The target was a putative Se/S carrier protein-like domain-containing protein from Caloramator, and the binder was an antibody Fv.

Target sequence: MQYIVTFYTQNGAFKFQRFLRDKGIDVKLMPTPRVLSSSCGISAAFEYEEDITGFIIEEVDAIYKRNNNQYNLVYRD

Starting antibody, heavy chain then light chain, each numbered sequentially: VH: EVQLQQSGPELVKPGASVKMSCKASGYTFTSNIMHWNKQSHGKSLEWIGYIILGNGEAGYNHKFKGKATLTVDKSSSTAYMDVRTLTSEDSAVYYCGRWGEDDPDYWGQGTTLTVSS VL: DVLMTQTPLSLPVSLGDQASISCRSSQTLRNSEGKSYLEWYLQKPGQSPKLLIYKVSDRASGVPDRFSGSGSGTDFTLKISRVEAEDLGVYYCFQDIFGQPTFGGGTKLEIK

Predicted structure:
Amino acid sequence: MQYIVTFYTQNGAFKFQRFLRDKGIDVKLMPTPRVLSSSCGISAAFEYEEDITGFIIEEVDAIYKRNNNQYNLVYRD
Amino acid sequence: EVQLQQSGPELVKPGASVKMSCKASGYTFTSNIMHWNKQSHGKSLEWIGYIILGNGEAGYNHKFKGKATLTVDKSSSTAYMDVRTLTSEDSAVYYCGRWGEDDPDYWGQGTTLTVSS
Amino acid sequence: DVLMTQTPLSLPVSLGDQASISCRSSQTLRNSEGKSYLEWYLQKPGQSPKLLIYKVSDRASGVPDRFSGSGSGTDFTLKISRVEAEDLGVYYCFQDIFGQPTFGGGTKLEIK
Repeated sequence: MQYIVTFYTQNGAFKFQRFLRDKGIDVKLMPTPRVLSSSCGISAAFEYEEDITGFIIEEVDAIYKRNNNQYNLVYRD
Repeated sequence: EVQLQQSGPELVKPGASVKMSCKASGYTFTSNIMHWNKQSHGKSLEWIGYIILGNGEAGYNHKFKGKATLTVDKSSSTAYMDVRTLTSEDSAVYYCGRWGEDDPDYWGQGTTLTVSS
Repeated sequence: DVLMTQTPLSLPVSLGDQASISCRSSQTLRNSEGKSYLEWYLQKPGQSPKLLIYKVSDRASGVPDRFSGSGSGTDFTLKISRVEAEDLGVYYCFQDIFGQPTFGGGTKLEIK
């Protein structure tokens, strides 16, 4: 499953990337797609097959599940 | 004031590679995303990719994967684009830019690349 | 990829004329809240593109009010109420709804 995470700040995106990398999970940072509402222009993408609720840090604004150009909200702060 | 100063024009032979630069001033370099665009003579613009200046992470338009490589040197506030295995189809003006969101758009002046035998 | 189709490709005008340029996208440019996002750029000869309009209808700083943008979804229009010599050049529409930017093919505004 592919997820896109939006943040309140750019530093939040970098913190999230490091947090998941410490757990052995690769995170790709990217410009936030305009289809998603966000206060920060940088978003994170990662793939994961199990529960993602343990990845929600204070800096996370929202998490979407992505299928091609379809985005389904799964968490909003 | 924000300025994006690009390197000068390049005249190169087919099969070679070229590295062009985009130096930023007037804002915090690491706080922005830089985009690169190609404009062939008399044609529209094509988006090449982005680079996140804070960590050097880049993403590419599929049409330019393997052709272009984006990098950043934070110590000099300079982003670079390498274009490899040049052909005449690579002849174009290349722009770096910061656009979108709440801030005014900023574009470099362009780097003209001419690939000729 | 979202295909952006501009019409006309060339628009000859006299100074003082009204001009109208169309842009059509192959997919909706509405975000999840129903707001459309489309930009217009002007590129004068020998210059880099300059932002005219963002978010469909908002004028960029310093852009005269004779420029107006409208439209939604897949159909968008740029209008110039009274063309001046400084308005000549090539106009491009632009989208980035899914993070894969594309430009329209351009419309050259030129004197008859």

Every complex here was modeled by computer, and every binding outcome was predicted from those models, not measured.

The first step brought three substitutions together: heavy-chain I33M, heavy-chain E101Y and light-chain E39Y. The triple mutant was predicted to bind far worse, so the starting antibody remained the parent. In that parent, heavy-chain I33, in CDR-H1, packed against target P31 and I42. Light-chain E39, in CDR-L1, formed a salt bridge with target R34, and heavy-chain E101, in CDR-H3, came only marginally near the same arginine. The variant could not be placed reliably on the target, so its new contacts can't be read. Removing two negative charges near R34 may have hurt, but the three substitutions were never separated.

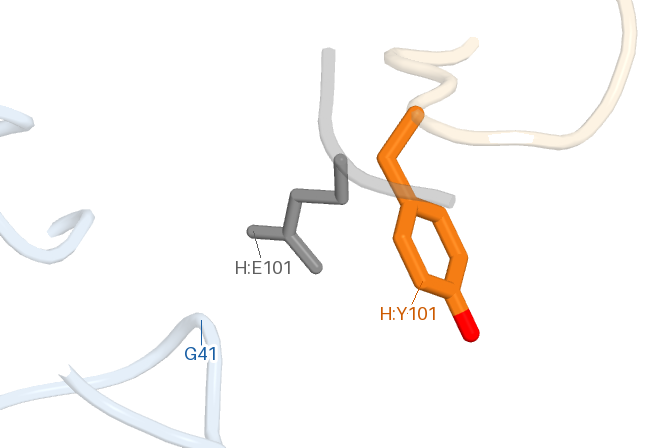
Heavy-chain E101Y laid onto the earlier design's pose, near target G41, with the old side chain in gray, the new one in orange and the target in blue. Only one of the repeated predictions is pictured each time, with dashes for its possible hydrogen bonds; the text goes by what most predictions agree on, which may be fewer bonds.

The second step was a single substitution, light-chain G99E, in CDR-L3. Classification: affinity-enhancing, as a prediction, and E99 went forward into the parent. The glycine had offered only a slight contact with target P33. The glutamate packed against M30, P33 and R66, formed a salt bridge with R66 and hydrogen-bonded to Y71. Light-chain D96 also gained a salt bridge with R34, while light-chain S32 and E33 lost their hydrogen bonds to V35 and S37. The likely reason for the gain is charge: an acidic side chain had reached a basic one.

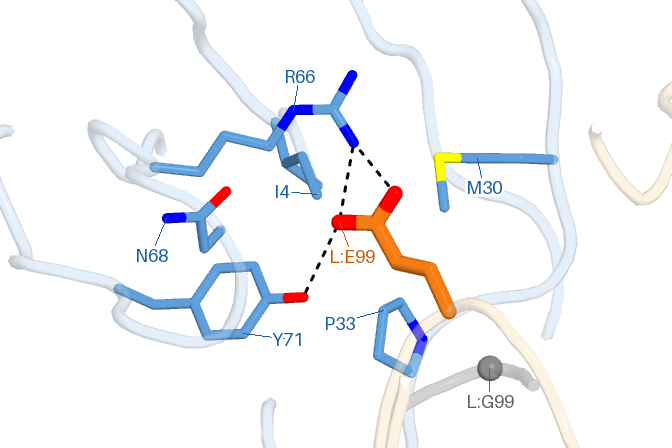
Light-chain G99E, shown with target residues I4, M30, P33, R66, N68 and Y71.

Next came heavy-chain S31D/D102N, one change in CDR-H1 and one in CDR-H3. The pair was expected to leave binding about as it was, and the parent did not change. At position 31, serine and aspartate alike made only a faint contact with target Q10. At 102, the aspartate's salt bridge with R34 disappeared, and the asparagine made no lasting contact of its own. Light-chain S32 regained its backbone hydrogen bond with V35. Perhaps the loss at 102 was cushioned because light-chain D96 still offered R34 a negative charge.

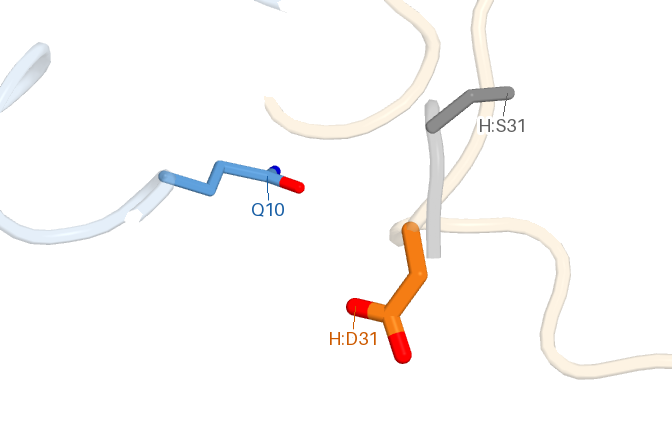
Heavy-chain S31D near target Q10, with the old binder laid onto the new pose.

The fourth step was heavy-chain Y50S, alone, in CDR-H2. Target binding was predicted to diminish severely, and the parent kept its tyrosine. That tyrosine's side chain hydrogen-bonded to the backbone of target L29 and packed over L29, M30 and P31. With serine, the model gave no dependable placement on the target. Serine is probably too small to cover that stretch as the aromatic ring did.

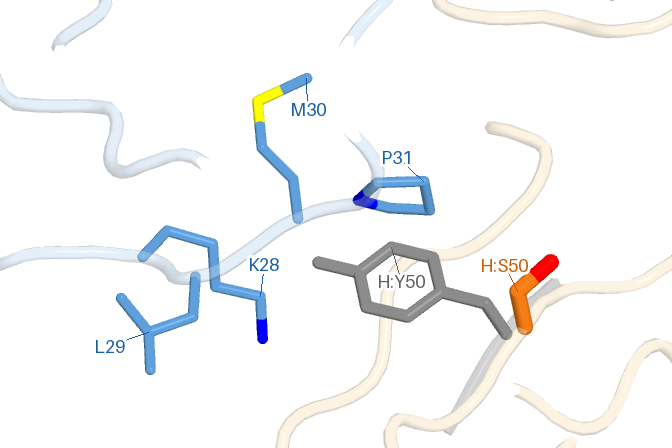
Heavy-chain Y50S laid onto the earlier design's pose, with target residues K28, L29, M30 and P31.

Then two CDR-L1 substitutions arrived together, light-chain S32D/Y37W. Classification: affinity-neutral, by prediction, and neither was carried forward. Position 32 made slight contact with V35 as serine, and equally slight contact with V35, S37 and Y64 as aspartate. Position 37 packed on R34 both as tyrosine and as tryptophan. Light-chain D96 added a backbone hydrogen bond with R34. The even result is consistent with one large aromatic side chain replacing another against the arginine.

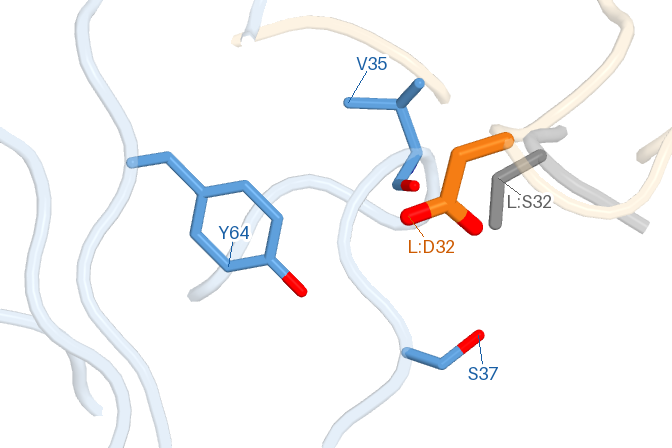
Light-chain S32D, with target residues V35, S37 and Y64.

Step six paired heavy-chain F29H, in CDR-H1, with N55F, in CDR-H2. The double mutant was expected to improve binding, and both substitutions joined the parent. Position 29 made no lasting contact with the target before or after. Position 55 packed against target F14 as asparagine and did so again as phenylalanine, while neighboring heavy-chain I52 gave up its own packing on F14. An aromatic, nonpolar side chain plausibly suits F14 better than a polar one, although the pair was not split to test this.

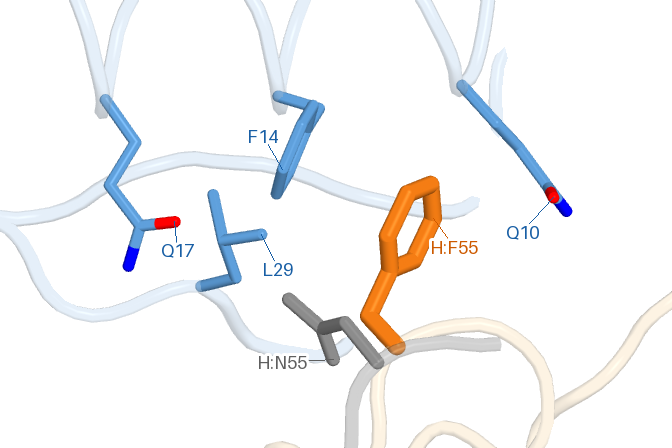
Heavy-chain N55F, with target residues Q10, F14, Q17 and L29.

The seventh step combined heavy-chain S31I/I33V, both in CDR-H1, with light-chain V56A, in CDR-L2. Target binding was predicted to be enhanced, and all three were carried forward. Yet the contacts changed little. Position 31 still only skimmed Q10, now as isoleucine. Position 33 kept its packing on P31 as valine but lost I42. Position 56 made no lasting contact in either form. Light-chain F98 gained packing on Y71. These contacts don't really explain the improvement, and no single substitution can claim it.

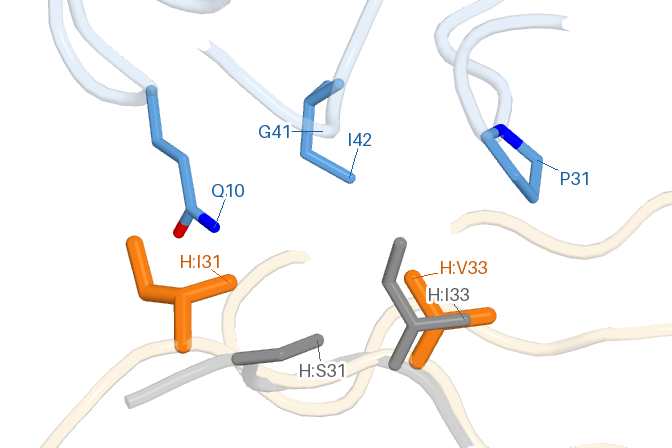
Heavy-chain S31I and I33V, with target residues Q10, P31, G41 and I42.

Step eight returned to CDR-H1 with one substitution, heavy-chain I31W. It was predicted to leave binding much as it was, so I31 stayed in the parent. The isoleucine had made a slight contact with Q10, whereas the tryptophan packed fully on Q10 and F14. Light-chain I97 also gained packing on R34. The extra contact brought no predicted gain, and the model doesn't show why.

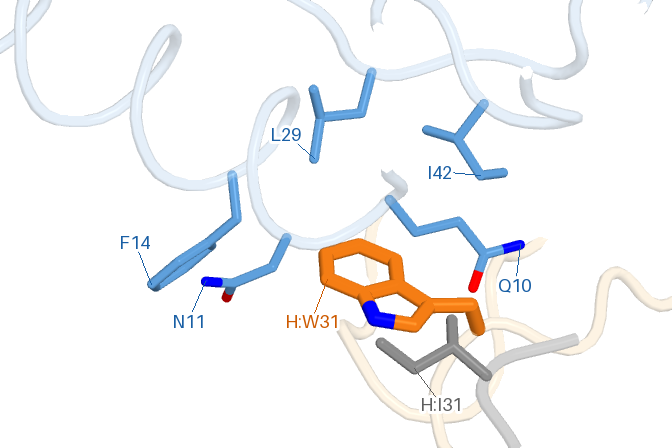
Heavy-chain I31W, with target residues Q10, N11, F14, L29 and I42.

The ninth step joined heavy-chain E101Q with light-chain Y37S/I97K. Classification: strongly affinity-reducing, as predicted, and the parent was kept. Before the change, light-chain Y37 packed on R34, and light-chain I97, in CDR-L3, packed on V35 while its backbone hydrogen-bonded with R34 and V35. Heavy-chain E101 made only a marginal contact with R34. The triple mutant had no trustworthy placement. One likely contributor is the lysine, which put positive charge close to a positively charged arginine, but the three changes were not separated.

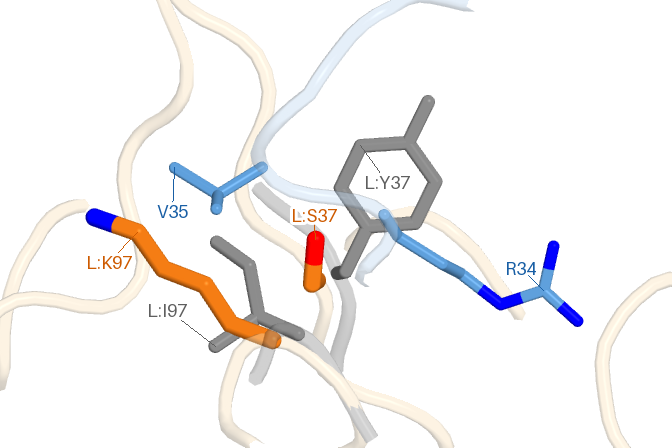
Light-chain Y37S and I97K laid onto the earlier design's pose, with target residues R34 and V35.

Step ten was light-chain E99D, by itself. It was expected to weaken binding, and glutamate stayed in the parent. The aspartate kept the salt bridge with R66. What it lost was the packing on M30, P33 and R66, and the hydrogen bond to Y71. Light-chain I97 gained some packing on R34. Since the charge was the same, the shorter side chain is the probable cause.

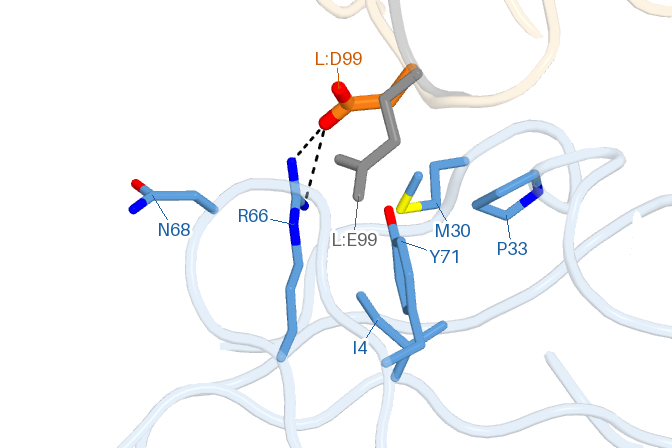
Light-chain E99D, with target residues I4, M30, P33, R66, N68 and Y71.

The eleventh step put heavy-chain Y50R together with light-chain F98Y. Target binding was predicted to diminish, and neither was kept. The arginine still packed on M30 and P31 but lost the hydrogen bond to the backbone of L29. The tyrosine at light-chain 98, in CDR-L3, held V35 and N69 but lost Y71. Around them, heavy-chain I31 gained I42, heavy-chain I52 gained P31, and the backbone of light-chain D96 gained a hydrogen bond to R34. Meanwhile, heavy-chain A58 lost its backbone hydrogen bond to K28, and D96 lost its packing on R34. The missing bond to L29 may well have mattered, though the pair leaves the blame shared.

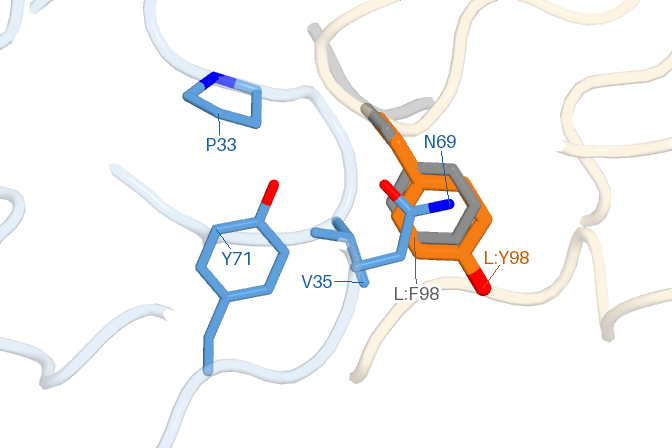
Light-chain F98Y, with target residues P33, V35, N69 and Y71.

Step twelve changed the same two positions, as heavy-chain Y50L and light-chain F98V. This pair was expected to weaken binding badly, and the parent stood. The leucine packed on P31 alone, without M30 or the hydrogen bond to L29. The valine made only faint contacts with P33, N69 and Y71, where phenylalanine had packed on V35, N69 and Y71. Light-chain Q27 lost its hydrogen bond to N69, while light-chain I97 gained packing on R34. Both replacements were nonpolar but smaller than the aromatics they displaced, which probably left the surface less well covered.

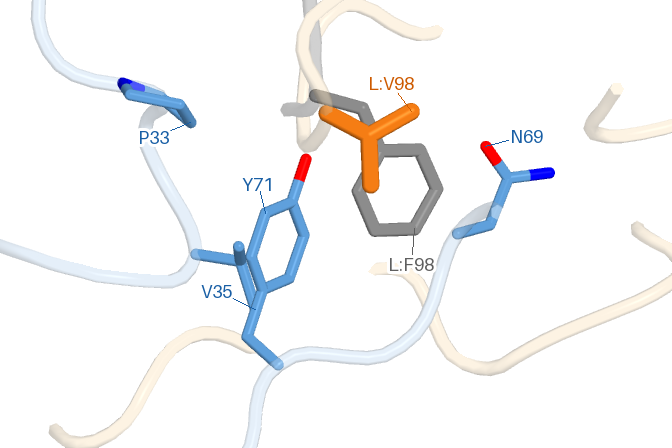
Light-chain F98V, with target residues P33, V35, N69 and Y71.

Next, heavy-chain G59A, in CDR-H2, came with light-chain N31D, in CDR-L1. Classification: affinity-reducing, by prediction, so both original residues stayed. Heavy-chain G59 had made a slight contact with K28, and the alanine made none that lasted. Light-chain N31 had packed on V35, and the aspartate there kept only a trace of that contact. Light-chain E99 also lost its packing on P33. A full negative charge probably suits nonpolar V35 less well than neutral asparagine, but the alanine may have contributed too.

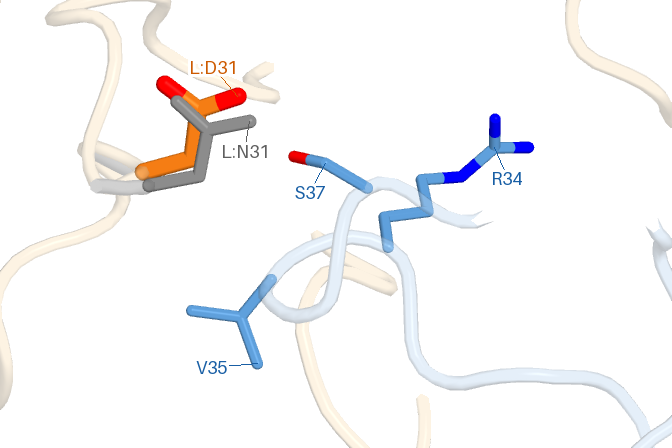
Light-chain N31D, with target residues R34, V35 and S37.

The fourteenth step made three heavy-chain substitutions, I31P/V33T/G59P. Target binding was predicted to diminish sharply, and none was carried forward. The proline at 31 lost the slight touch on Q10, and the threonine at 33 kept only a weak contact with P31. The proline at 59 did pack on M30. However, heavy-chain Y50 lost both its hydrogen bond to the backbone of L29 and its packing on M30, and heavy-chain E57 lost its packing on K28. The damage to Y50's contacts is the likeliest contributor, though which substitution caused it is unknown.

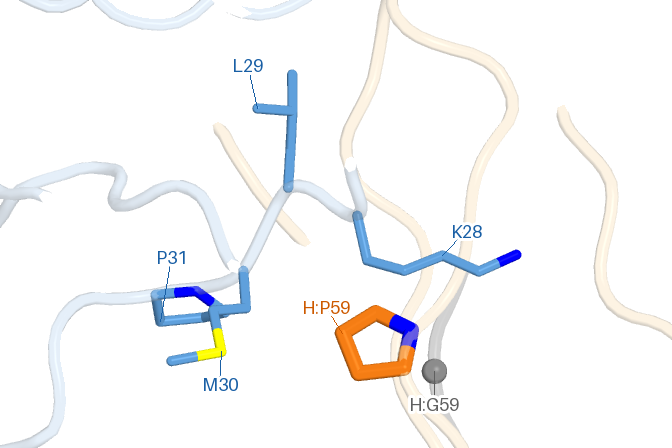
Heavy-chain G59P, with target residues K28, L29, M30 and P31.

Step fifteen paired heavy-chain F55W, in CDR-H2, with G100D, in CDR-H3. Binding was predicted to be preserved, and the parent was unchanged. The phenylalanine had packed on F14 and L29, and the tryptophan covered both and added Q10. At 100, the glycine's backbone hydrogen bond to R34 gave way to a marginal contact from aspartate. One aromatic probably did the work of another at 55, with the loss at 100 costing little overall.

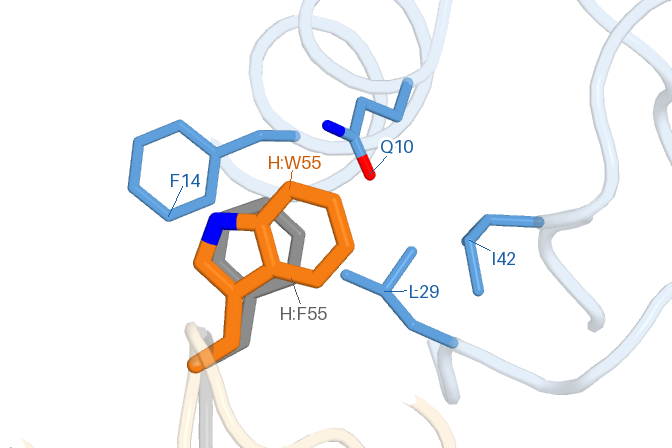
Heavy-chain F55W, with target residues Q10, F14, L29 and I42.

That left the parent from step seven as the best design, predicted to bind far better than the starting antibody. It carried heavy-chain F29H, S31I, I33V and N55F, and light-chain V56A and G99E.

Final antibody, heavy chain then light chain: VH: EVQLQQSGPELVKPGASVKMSCKASGYTHTINVMHWNKQSHGKSLEWIGYIILGFGEAGYNHKFKGKATLTVDKSSSTAYMDVRTLTSEDSAVYYCGRWGEDDPDYWGQGTTLTVSS VL: DVLMTQTPLSLPVSLGDQASISCRSSQTLRNSEGKSYLEWYLQKPGQSPKLLIYKASDRASGVPDRFSGSGSGTDFTLKISRVEAEDLGVYYCFQDIFEQPTFGGGTKLEIK

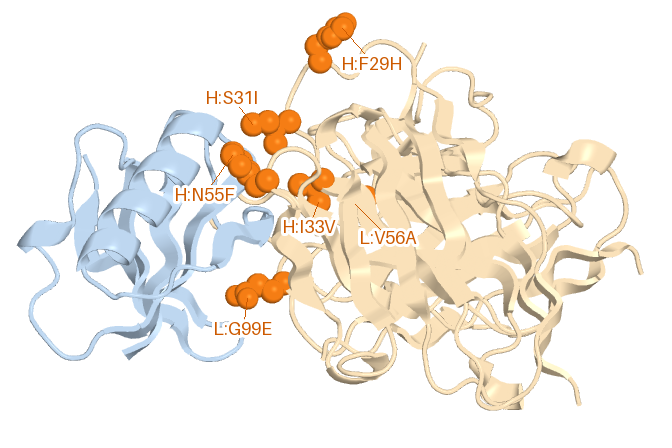
The whole final complex, with the target in pale blue, the binder in pale orange and the side chains that differ from the start as orange spheres.

So what did this target want, as far as the predictions go? They favored tyrosine at heavy-chain 50, packed on M30 and P31 and bonded to the backbone of L29. Serine alone was heavily penalized there, and arginine and leucine fared poorly in pairs. At heavy-chain 55, they favored a large aromatic facing F14: phenylalanine arrived in an improving pair, and tryptophan held level in another.

At light-chain 99, the evidence was cleanest. Glutamate beat both glycine and the shorter aspartate, each tested alone, so both charge and reach toward R66 seemed to count.

R34 appeared to favor acidic and aromatic neighbors, such as light-chain D96 and Y37. Tryptophan was tolerated at 37 in a neutral pair. Adding positive charge nearby, as with lysine at light-chain 97, looks unwise, though that rests on a triple mutant. Not every acid was essential, since losing heavy-chain D102 was tolerated.

More tentatively, because the changes came in groups, the predictions favored keeping phenylalanine at light-chain 98, asparagine at light-chain 31, glycine at heavy-chain 59, and a compact nonpolar residue such as valine at heavy-chain 33, against P31. Heavy-chain 31 was more forgiving, although proline there belonged to a failing trio. And step eight left a caution: more contact did not always mean stronger predicted binding.